The target was a PaaI family thioesterase.

Target sequence: MKHPFAELIDLQLEDRAAGSSTLSLTVGAQHLNPHGVAHGAVLYALADTGMGAALYPSLEAGEICATIEIKINYFKPVSAGKVVCKTELINRGKSVANLESRLYVDQTLVAQANGNYAVFRPKRAE

Starting antibody Fv, with heavy (HC) and light (LC) chains each numbered sequentially: VH: QVQLVQSGAEVKKPGASVKVSCKAFGYTFTSGSMHWVRQAPGQGLEWVGWINPKNGDTNYAQKFQGRVTMTRDTSISTAYMELSRLRSDDTAVYYCARDDSIRFPFEIWGQGTMVTVSS VL: DIQMTQSPSSVSASVGDRVTIACRASESVYNELNWYQQRPGKAPQLLIYAARRLQSGVPSRFSGSGSGTDFTLTINSLQPEDFATYYCQQDVELPQTFGGGTKLEIK

Here is the predicted structure of the unmutated complex.
């Protein structure tokens, strides 16, 4: 399965199960803002993709998911190294799933996110 | 096949230093962090610190700060822990343990090195 | 620092028994809780990570549960090789800390 955005920023899927995922990204020059710090959008992308990866294996046939909202808190700047994003499904309701992602560099927590995802079956086109 | 092999037992007097080695086999040495954990006789496990073998960054538990130095030699895939100004309560088995920096549990442990501090 | 408290400190049990070991953290560790088994004279070995996920090669009679501050290791149908000391560990922050251990002895 191609994931063009993940390929663009060099996101790696390390592990996935129903209700959990681990992604990583090694910070390179293309991820940095002018001050040499990883752009917040990079960490957000890890969290968003990680939440989708954790949720997707729990979906029933015909269901899809879509992001409603993600709140991310940035605790420490990241300028280099491998960012590891660990995601856990917190609650899986019928129509809404809640997930949490924690992002680390060398076991130091650098960001945390919580997200809500819609779960639904698409209507027929036409 | 993946293993960590530690140096042999040491007997030291109070005030001396000890340097324990931990050689990695079967994996890329710089792909995970190396932790040191000690266990006094009949006691539980106590985290001493870790080293990032790729860049040499370290973090030490506060009680060892100023007495412990962790280093590595990437050319021989070996990590080192040196503990100085030894006291009798430093008598313990010292383990190295590797995480893969992705999931953070200690998946691989060395066999342990007994360090005995006695007068 | 996060303190980890295990109970009981020891338990005597027979082959075939179900044993439950508790671990409590002084503050939330989310699901970042690992369990290790240490047989006499040996290094610890990873059993369970992320509170409930079995390490490769670990028999299914081992299970972990809990989140936040309260965690449980359960051994169903105890086997002779399970008599060892068990430690919980948080890896959410440095310094990483371990529980005091639970020694499981043959009755």
């Amino acid at each position: 399965m191609k994931h063009p955005f993940a390929e663009l920023i060099d996101l790696q899927l390390e592990d996935r199960a129903a209700g959990s995922s681990t992604l990583s990204l090694t910070v390179g020059a293309q991820h940095l803002n002018p001050h040499g710090v990883a752009h917040g959008a990079v960490l957000y992308a890890l969290a968003d993709t990680g939440m989708g990866a954790a949720l997707y294996p729990s979906l029933e046939a015909g269901e899809i998911c879509a992001t409603i909202e993600i709140k991310i808190n940035y605790f420490k700047p990241v300028s280099a190294g491998k960012v590891v994003c660990k995601t856990e499904l917190i609650n899986r309701g019928k129509s809404v799933a809640n997930l949490e992602s924690r992002l680390y560099v060398d076991q130091t927590l650098v960001a945390q996110a919580n997200g809500n995802y819609a779960v639904f079956r698409p209507k027929r086109a036409e | 096949q993946v293993q960590l092999v530690q140096s042999g037992a040491e007997v030291k007097k109070p005030g001396a230093s000890v340097k324990v080695s931990c050689k990695a086999f079967g994996y890329t040495f710089t792909s995970g962090s190396m932790h040191w954990v000690r266990q006094a006789p009949g006691q539980g496990l106590e985290w001493v610190g870790w080293i990032n073998p790729k860049n040499g960054d370290t973090n030490y538990a506060q009680k060892f700060q100023g007495r412990v130095t962790m280093t590595r030699d990437t050319s021989i895939s070996t990590a080192y822990m040196e503990l100085s100004r030894l006291r009798s309560d430093d008598t313990a088995v010292y383990y190295c343990a590797r995480d893969d920096s992705i999931r953070f549990p200690f998946e691989i442990w060395g066999q342990g090195t007994m360090v005995t501090v006695s007068s | 620092d996060i303190q980890m408290t295990q109970s009981p400190s020891s338990v005597s049990a027979s082959v075939g028994d179900r044993v439950t070991i508790a671990c409590r953290a002084s503050e939330s560790v989310y699901n970042e809780l690992n369990w290790y088994q240490q047989r006499p004279g040996k290094a610890p070995q990873l059993l369970i990570y992320a509170a409930r996920r079995l390490q490769s090669g670990v028999p299914s009679r081992f299970s972990g549960s809990g989140s936040g501050t309260d965690f449980t290791l359960t051994i169903n149908s105890l086997q002779p090789e399970d008599f060892a000391t068990y430690y919980c560990q948080q890896d959410v922050e440095l310094p990483q800390t371990f529980g005091g251990g639970t020694k499981l002895e043959i009755k």

Every structure and effect described here was predicted by computer, and nothing was measured in a laboratory.

## Variant 1

Consider LC Asn31Ser with LC Glu32Arg, which together worsened predicted binding. LC Glu32 had formed salt bridges with target Lys86 and Arg102 and a hydrogen bond with target Tyr104, while LC Asn31 had hydrogen-bonded to that same arginine. The variant could not be placed reliably, plausibly because it brought a positive charge against two others. The starting sequence remained the working design.

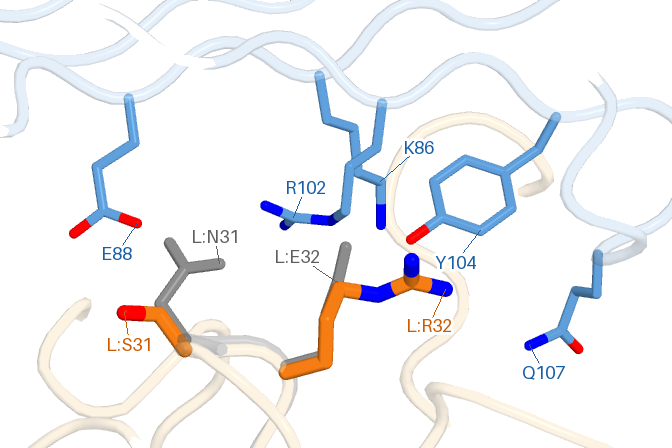
LC Glu32Arg and Asn31Ser are overlaid on the earlier pose, with old side chains gray, new ones orange, and target residues, including Lys86, Glu88 and Arg102, blue. Only one of the repeated predictions is pictured each time, with dashes for its possible hydrogen bonds; the text follows the consensus of the predictions, so the two can differ.

## Variant 2

The variant carrying LC Glu32Ser and LC Arg53Ser was predicted to be less able to bind, and was dropped. No dependable binding geometry emerged. Short, neutral serines could not replace the salt bridges from LC Glu32 to target Lys86 and Arg102, or from LC Arg53 to target Asp15, so lost charge pairing was a likely cause.

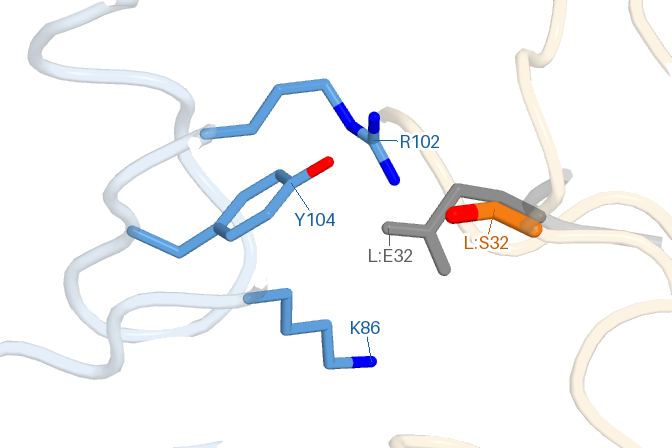
LC Glu32Ser is overlaid on the earlier pose beside target Lys86, Arg102 and Tyr104.

## Variant 3

There was reason to expect weaker binding from HC Ile102Val with LC Val92Asp, and the pair was set aside. HC Ile102 had rested against target Glu14, and LC Val92 had grazed target Tyr104 and Gln107. The variant's placement was uncertain. Partly burying a new carboxylate may have been costly, but the two effects could not be separated.

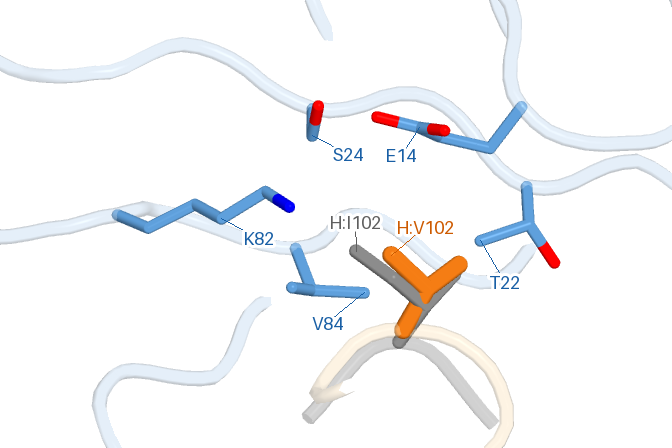
HC Ile102Val is shown near target Glu14, Thr22 and Val84.

## Variant 4

Here HC Ser33Thr and HC Asn52His were examined. Predicted binding was diminished, and neither was kept. HC Ser33 had no consistent partner, whereas HC Asn52 had hydrogen-bonded to target Asp106. A bulkier imidazole might have spoiled that bond, although no trustworthy complex was available to show it.

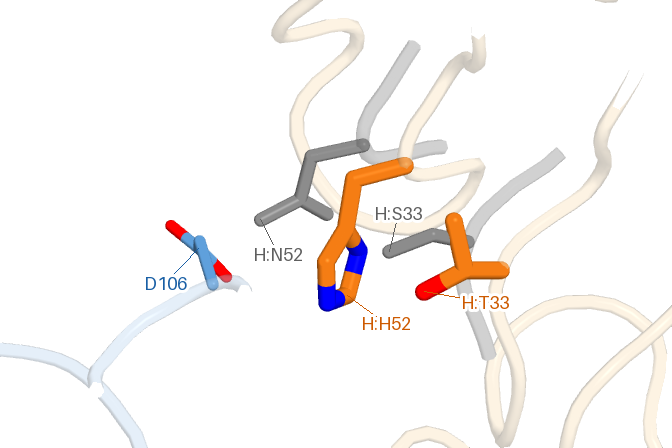
HC Asn52His and Ser33Thr are shown with target Asp106.

## Variant 5

Consider HC Asn55Ser with HC Ser101Gly, which improved modelled binding and entered the working design. HC position 55 made no lasting contact before or after. HC Ser101 had brushed target Val84, and glycine lightly touched both Val84 and Lys82. These contacts did not explain the gain, though glycine's backbone freedom may have helped the loop settle.

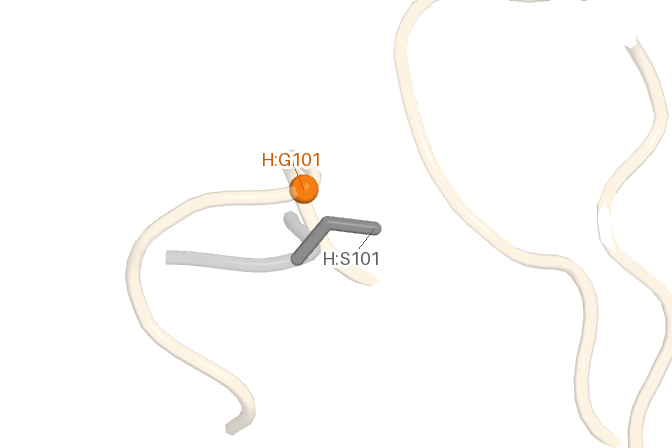
HC Ser101Gly is shown, with no target residue near enough to draw.

## Variant 6

The variant combining HC Ile102Val and LC Leu94Phe was predicted to bind better, and both mutations were carried forward. Valine still lay against target Glu14, and phenylalanine, like leucine, against target Gln107, perhaps offering its amide a broader surface. HC Arg103 also regained a backbone hydrogen bond to target Lys86 seen in the starting design. The valine's acceptance here cast suspicion on LC Val92Asp in variant 3, without proving valine itself helpful.

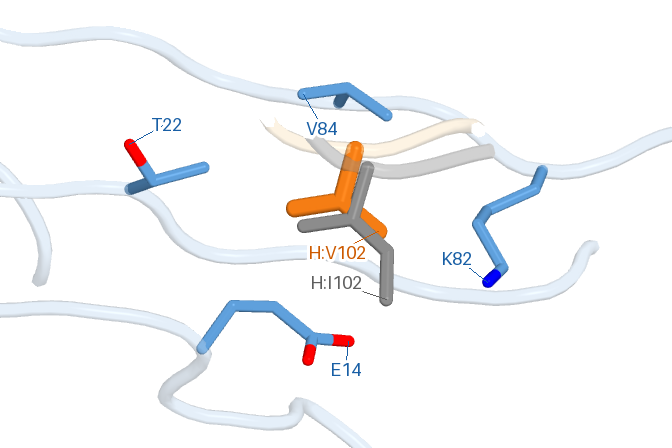
HC Ile102Val is shown among target Glu14, Thr22, Lys82 and Val84.

## Variant 7

There was reason to expect stronger binding from HC Asp57Asn with LC Gln96Arg, and both joined the working design. HC Asp57 had held a negative charge close to target Asp106. Asparagine, similarly shaped but neutral, replaced that likely repulsion with a hydrogen bond. LC Arg96 preserved glutamine's hydrogen bond to target Gln107, and HC Ser33 gained one to the same residue. Either mutation could have contributed.

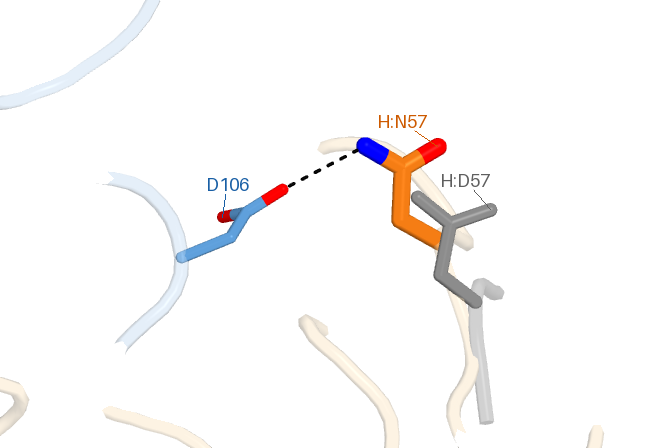
HC Asp57Asn is shown beside target Asp106.

## Variant 8

Here LC Asn31Ser and the reversion LC Arg96Gln were examined. Computed binding fell, so the working design stood. Serine hydrogen-bonded to target Glu88 but gave up asparagine's bond to target Arg102, which also lost its packing with LC Glu32. LC Gln96 still bonded to target Gln107, but HC Ser33 no longer did. The new bonds apparently failed to offset these losses.

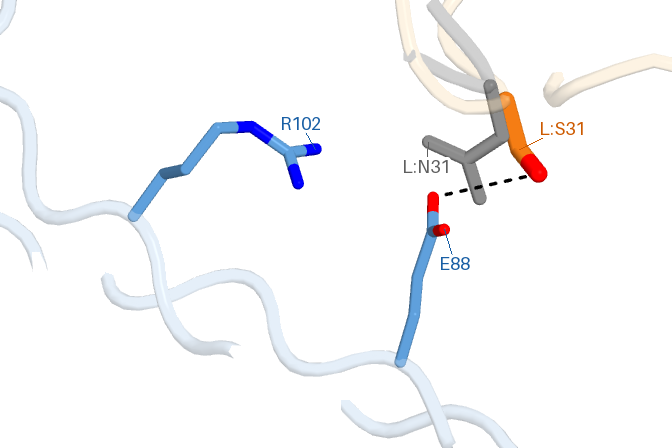
LC Asn31Ser is shown with target Glu88 and Arg102.

## Variant 9

Consider HC Ser33Asn with HC Val102Leu, which greatly worsened predicted binding and were discarded. At HC position 33, the hydrogen bond to target Gln107 dwindled to a glancing contact, suggesting that the longer amide fitted poorly where a small hydroxyl had served. Leucine still leaned on target Glu14, although its different branching could also have mattered.

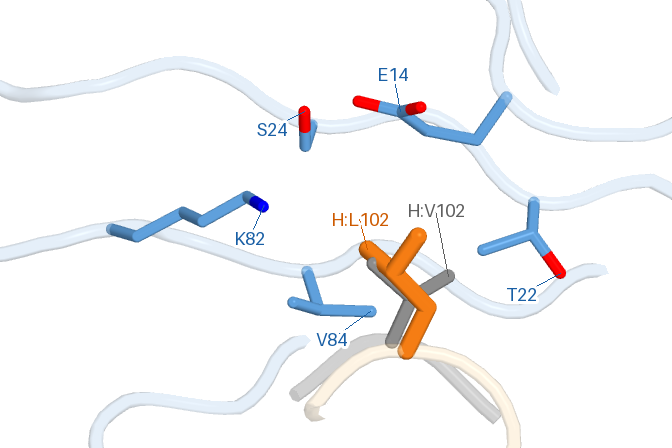
HC Val102Leu is shown near target Glu14, Thr22 and Val84.

## Variant 10

The variant with HC Arg103Pro and LC Arg52Tyr was predicted to be far less able to bind, and was not retained. Proline lost the backbone hydrogen bond to target Lys86, possibly because it lacks an amide hydrogen and constrains the loop. LC Arg52 had made no stable contact, and tyrosine only skimmed target Ala17 and Ser20.

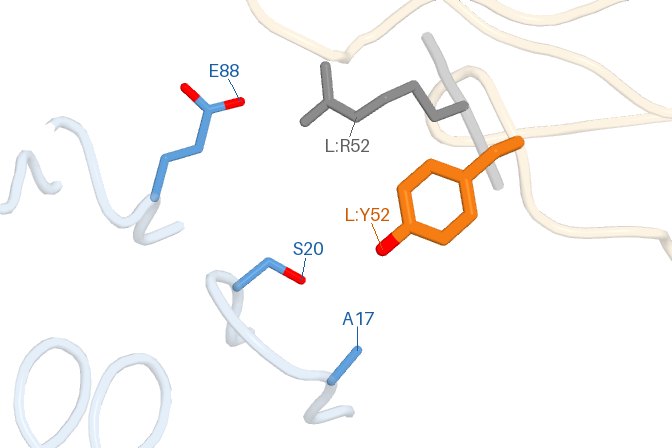
LC Arg52Tyr is shown with target Ala17, Ser20 and Glu88.

## Variant 11

There was reason to expect that HC Asn52Tyr with LC Tyr30Asn weakened binding, so neither was adopted. Tyrosine at HC position 52 lost the hydrogen bond to target Asp106. The LC Tyr30 ring had covered target Glu100 and Arg102, whereas the smaller asparagine reached only Arg102. A new backbone hydrogen bond between LC Asn31 and target Glu88 seemed insufficient compensation.

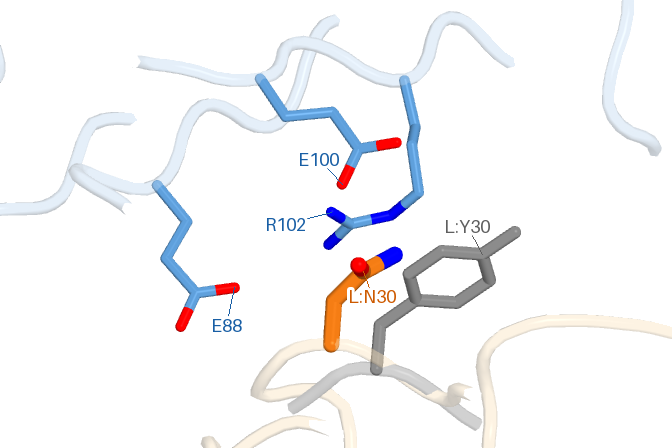
LC Tyr30Asn is shown beside target Glu88, Glu100 and Arg102.

## Variant 12

Here HC Asn52His and HC Phe104Trp were examined. Modelled binding declined, leaving the working design unchanged. Histidine scarcely reached target Asp106, forfeiting the hydrogen bond. Tryptophan kept phenylalanine's contacts with target Lys86, Tyr104 and Gln107, but its bulk may have shifted its neighbours. The backbone bond to target Lys86 moved from HC Arg103 to HC Val102, and LC Asn31 and Glu32 lost their packing against target Glu88 and Arg102, respectively.

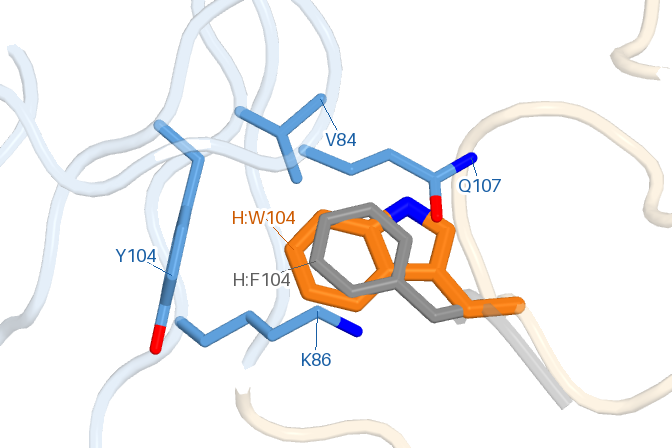
HC Phe104Trp is shown among target Val84, Lys86, Tyr104 and Gln107.

## Variant 13

Consider HC Trp50Tyr with LC Asn31His, which sharply reduced predicted binding and were left out. Tyrosine traded tryptophan's packing against target Asp106 for a hydrogen bond to its backbone. Histidine stayed against target Glu88 but lost the bond to target Arg102. Hydrogen bonds from HC Ser33 to target Gln107 and LC Glu32 to target Tyr104 also vanished, suggesting a wider disturbance.

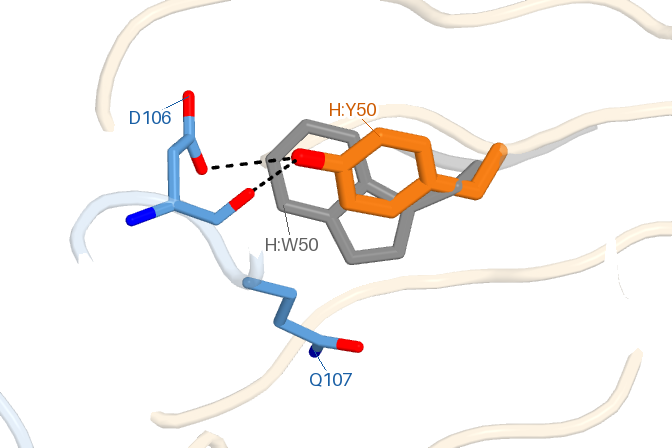
HC Trp50Tyr is shown with target Asp106 and Gln107.

## Variant 14

The variant pairing HC Asp99His with LC Arg96His was predicted to bind much less well, and was rejected. Both original residues had hydrogen-bonded to target Gln107. Both histidines pressed against it, but of the two only HC His99 kept a bond. HC His35 gained a bond to it as HC Ser33 lost one, and HC Arg103 lost its backbone bond to target Lys86. Two rings may have crowded this polar site.

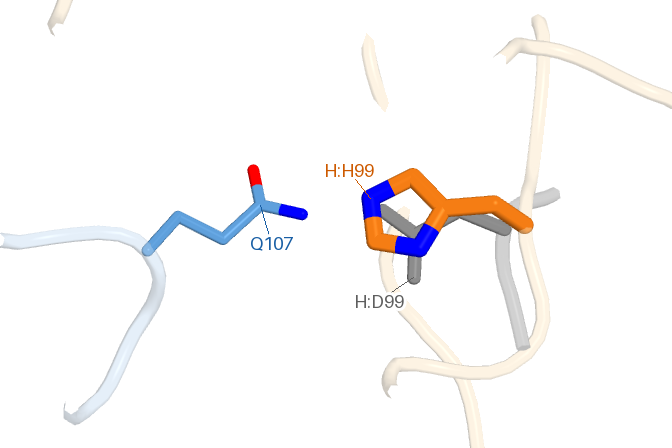
HC Asp99His is shown beside target Gln107.

## The resulting design

Variant 7 was the best overall, with far better predicted binding than the start. It carried HC Asn55Ser, Asp57Asn, Ser101Gly and Ile102Val, plus LC Leu94Phe and Gln96Arg.

Final sequence: VH: QVQLVQSGAEVKKPGASVKVSCKAFGYTFTSGSMHWVRQAPGQGLEWVGWINPKSGNTNYAQKFQGRVTMTRDTSISTAYMELSRLRSDDTAVYYCARDDGVRFPFEIWGQGTMVTVSS VL: DIQMTQSPSSVSASVGDRVTIACRASESVYNELNWYQQRPGKAPQLLIYAARRLQSGVPSRFSGSGSGTDFTLTINSLQPEDFATYYCQQDVEFPRTFGGGTKLEIK

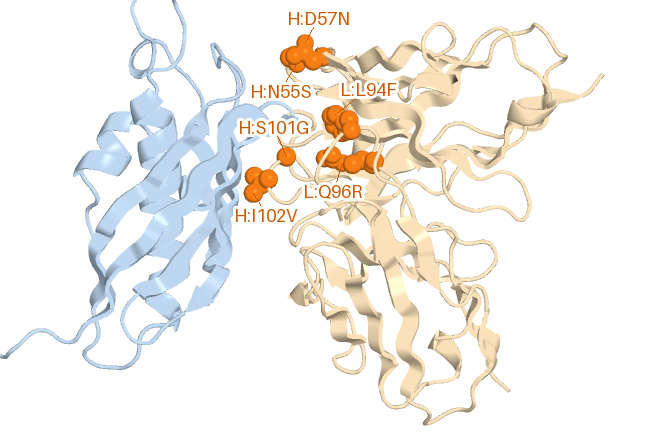
The final complex is shown with the target pale blue, the binder pale orange, and side chains differing from the start as orange spheres.

Because mutations came in pairs, preferences at single positions remained inferences. At the target's loop, the predictions favored surrounding Gln107 with hydrogen-bonding partners (a small HC Ser33, HC Asp99 and LC Arg96) and aromatic rings (HC Phe104 and LC Phe94). Target Asp106 was best met by HC Trp50 and neutral amides at HC positions 52 and 57.

Along the target's strands, they favored complementary charges: LC Glu32 against Lys86 and Arg102, and LC Arg53 against Asp15. The LC Tyr30 ring and LC Asn31 amide supported the contact with target Arg102, while HC Val102 lay against target Glu14 and the HC Arg103 backbone engaged target Lys86.

The predictions argued against placing like charges together, removing the salt bridges, putting proline at HC position 103, shrinking HC Trp50 or LC Tyr30, and introducing bulkier side chains where compact polar ones already formed hydrogen bonds.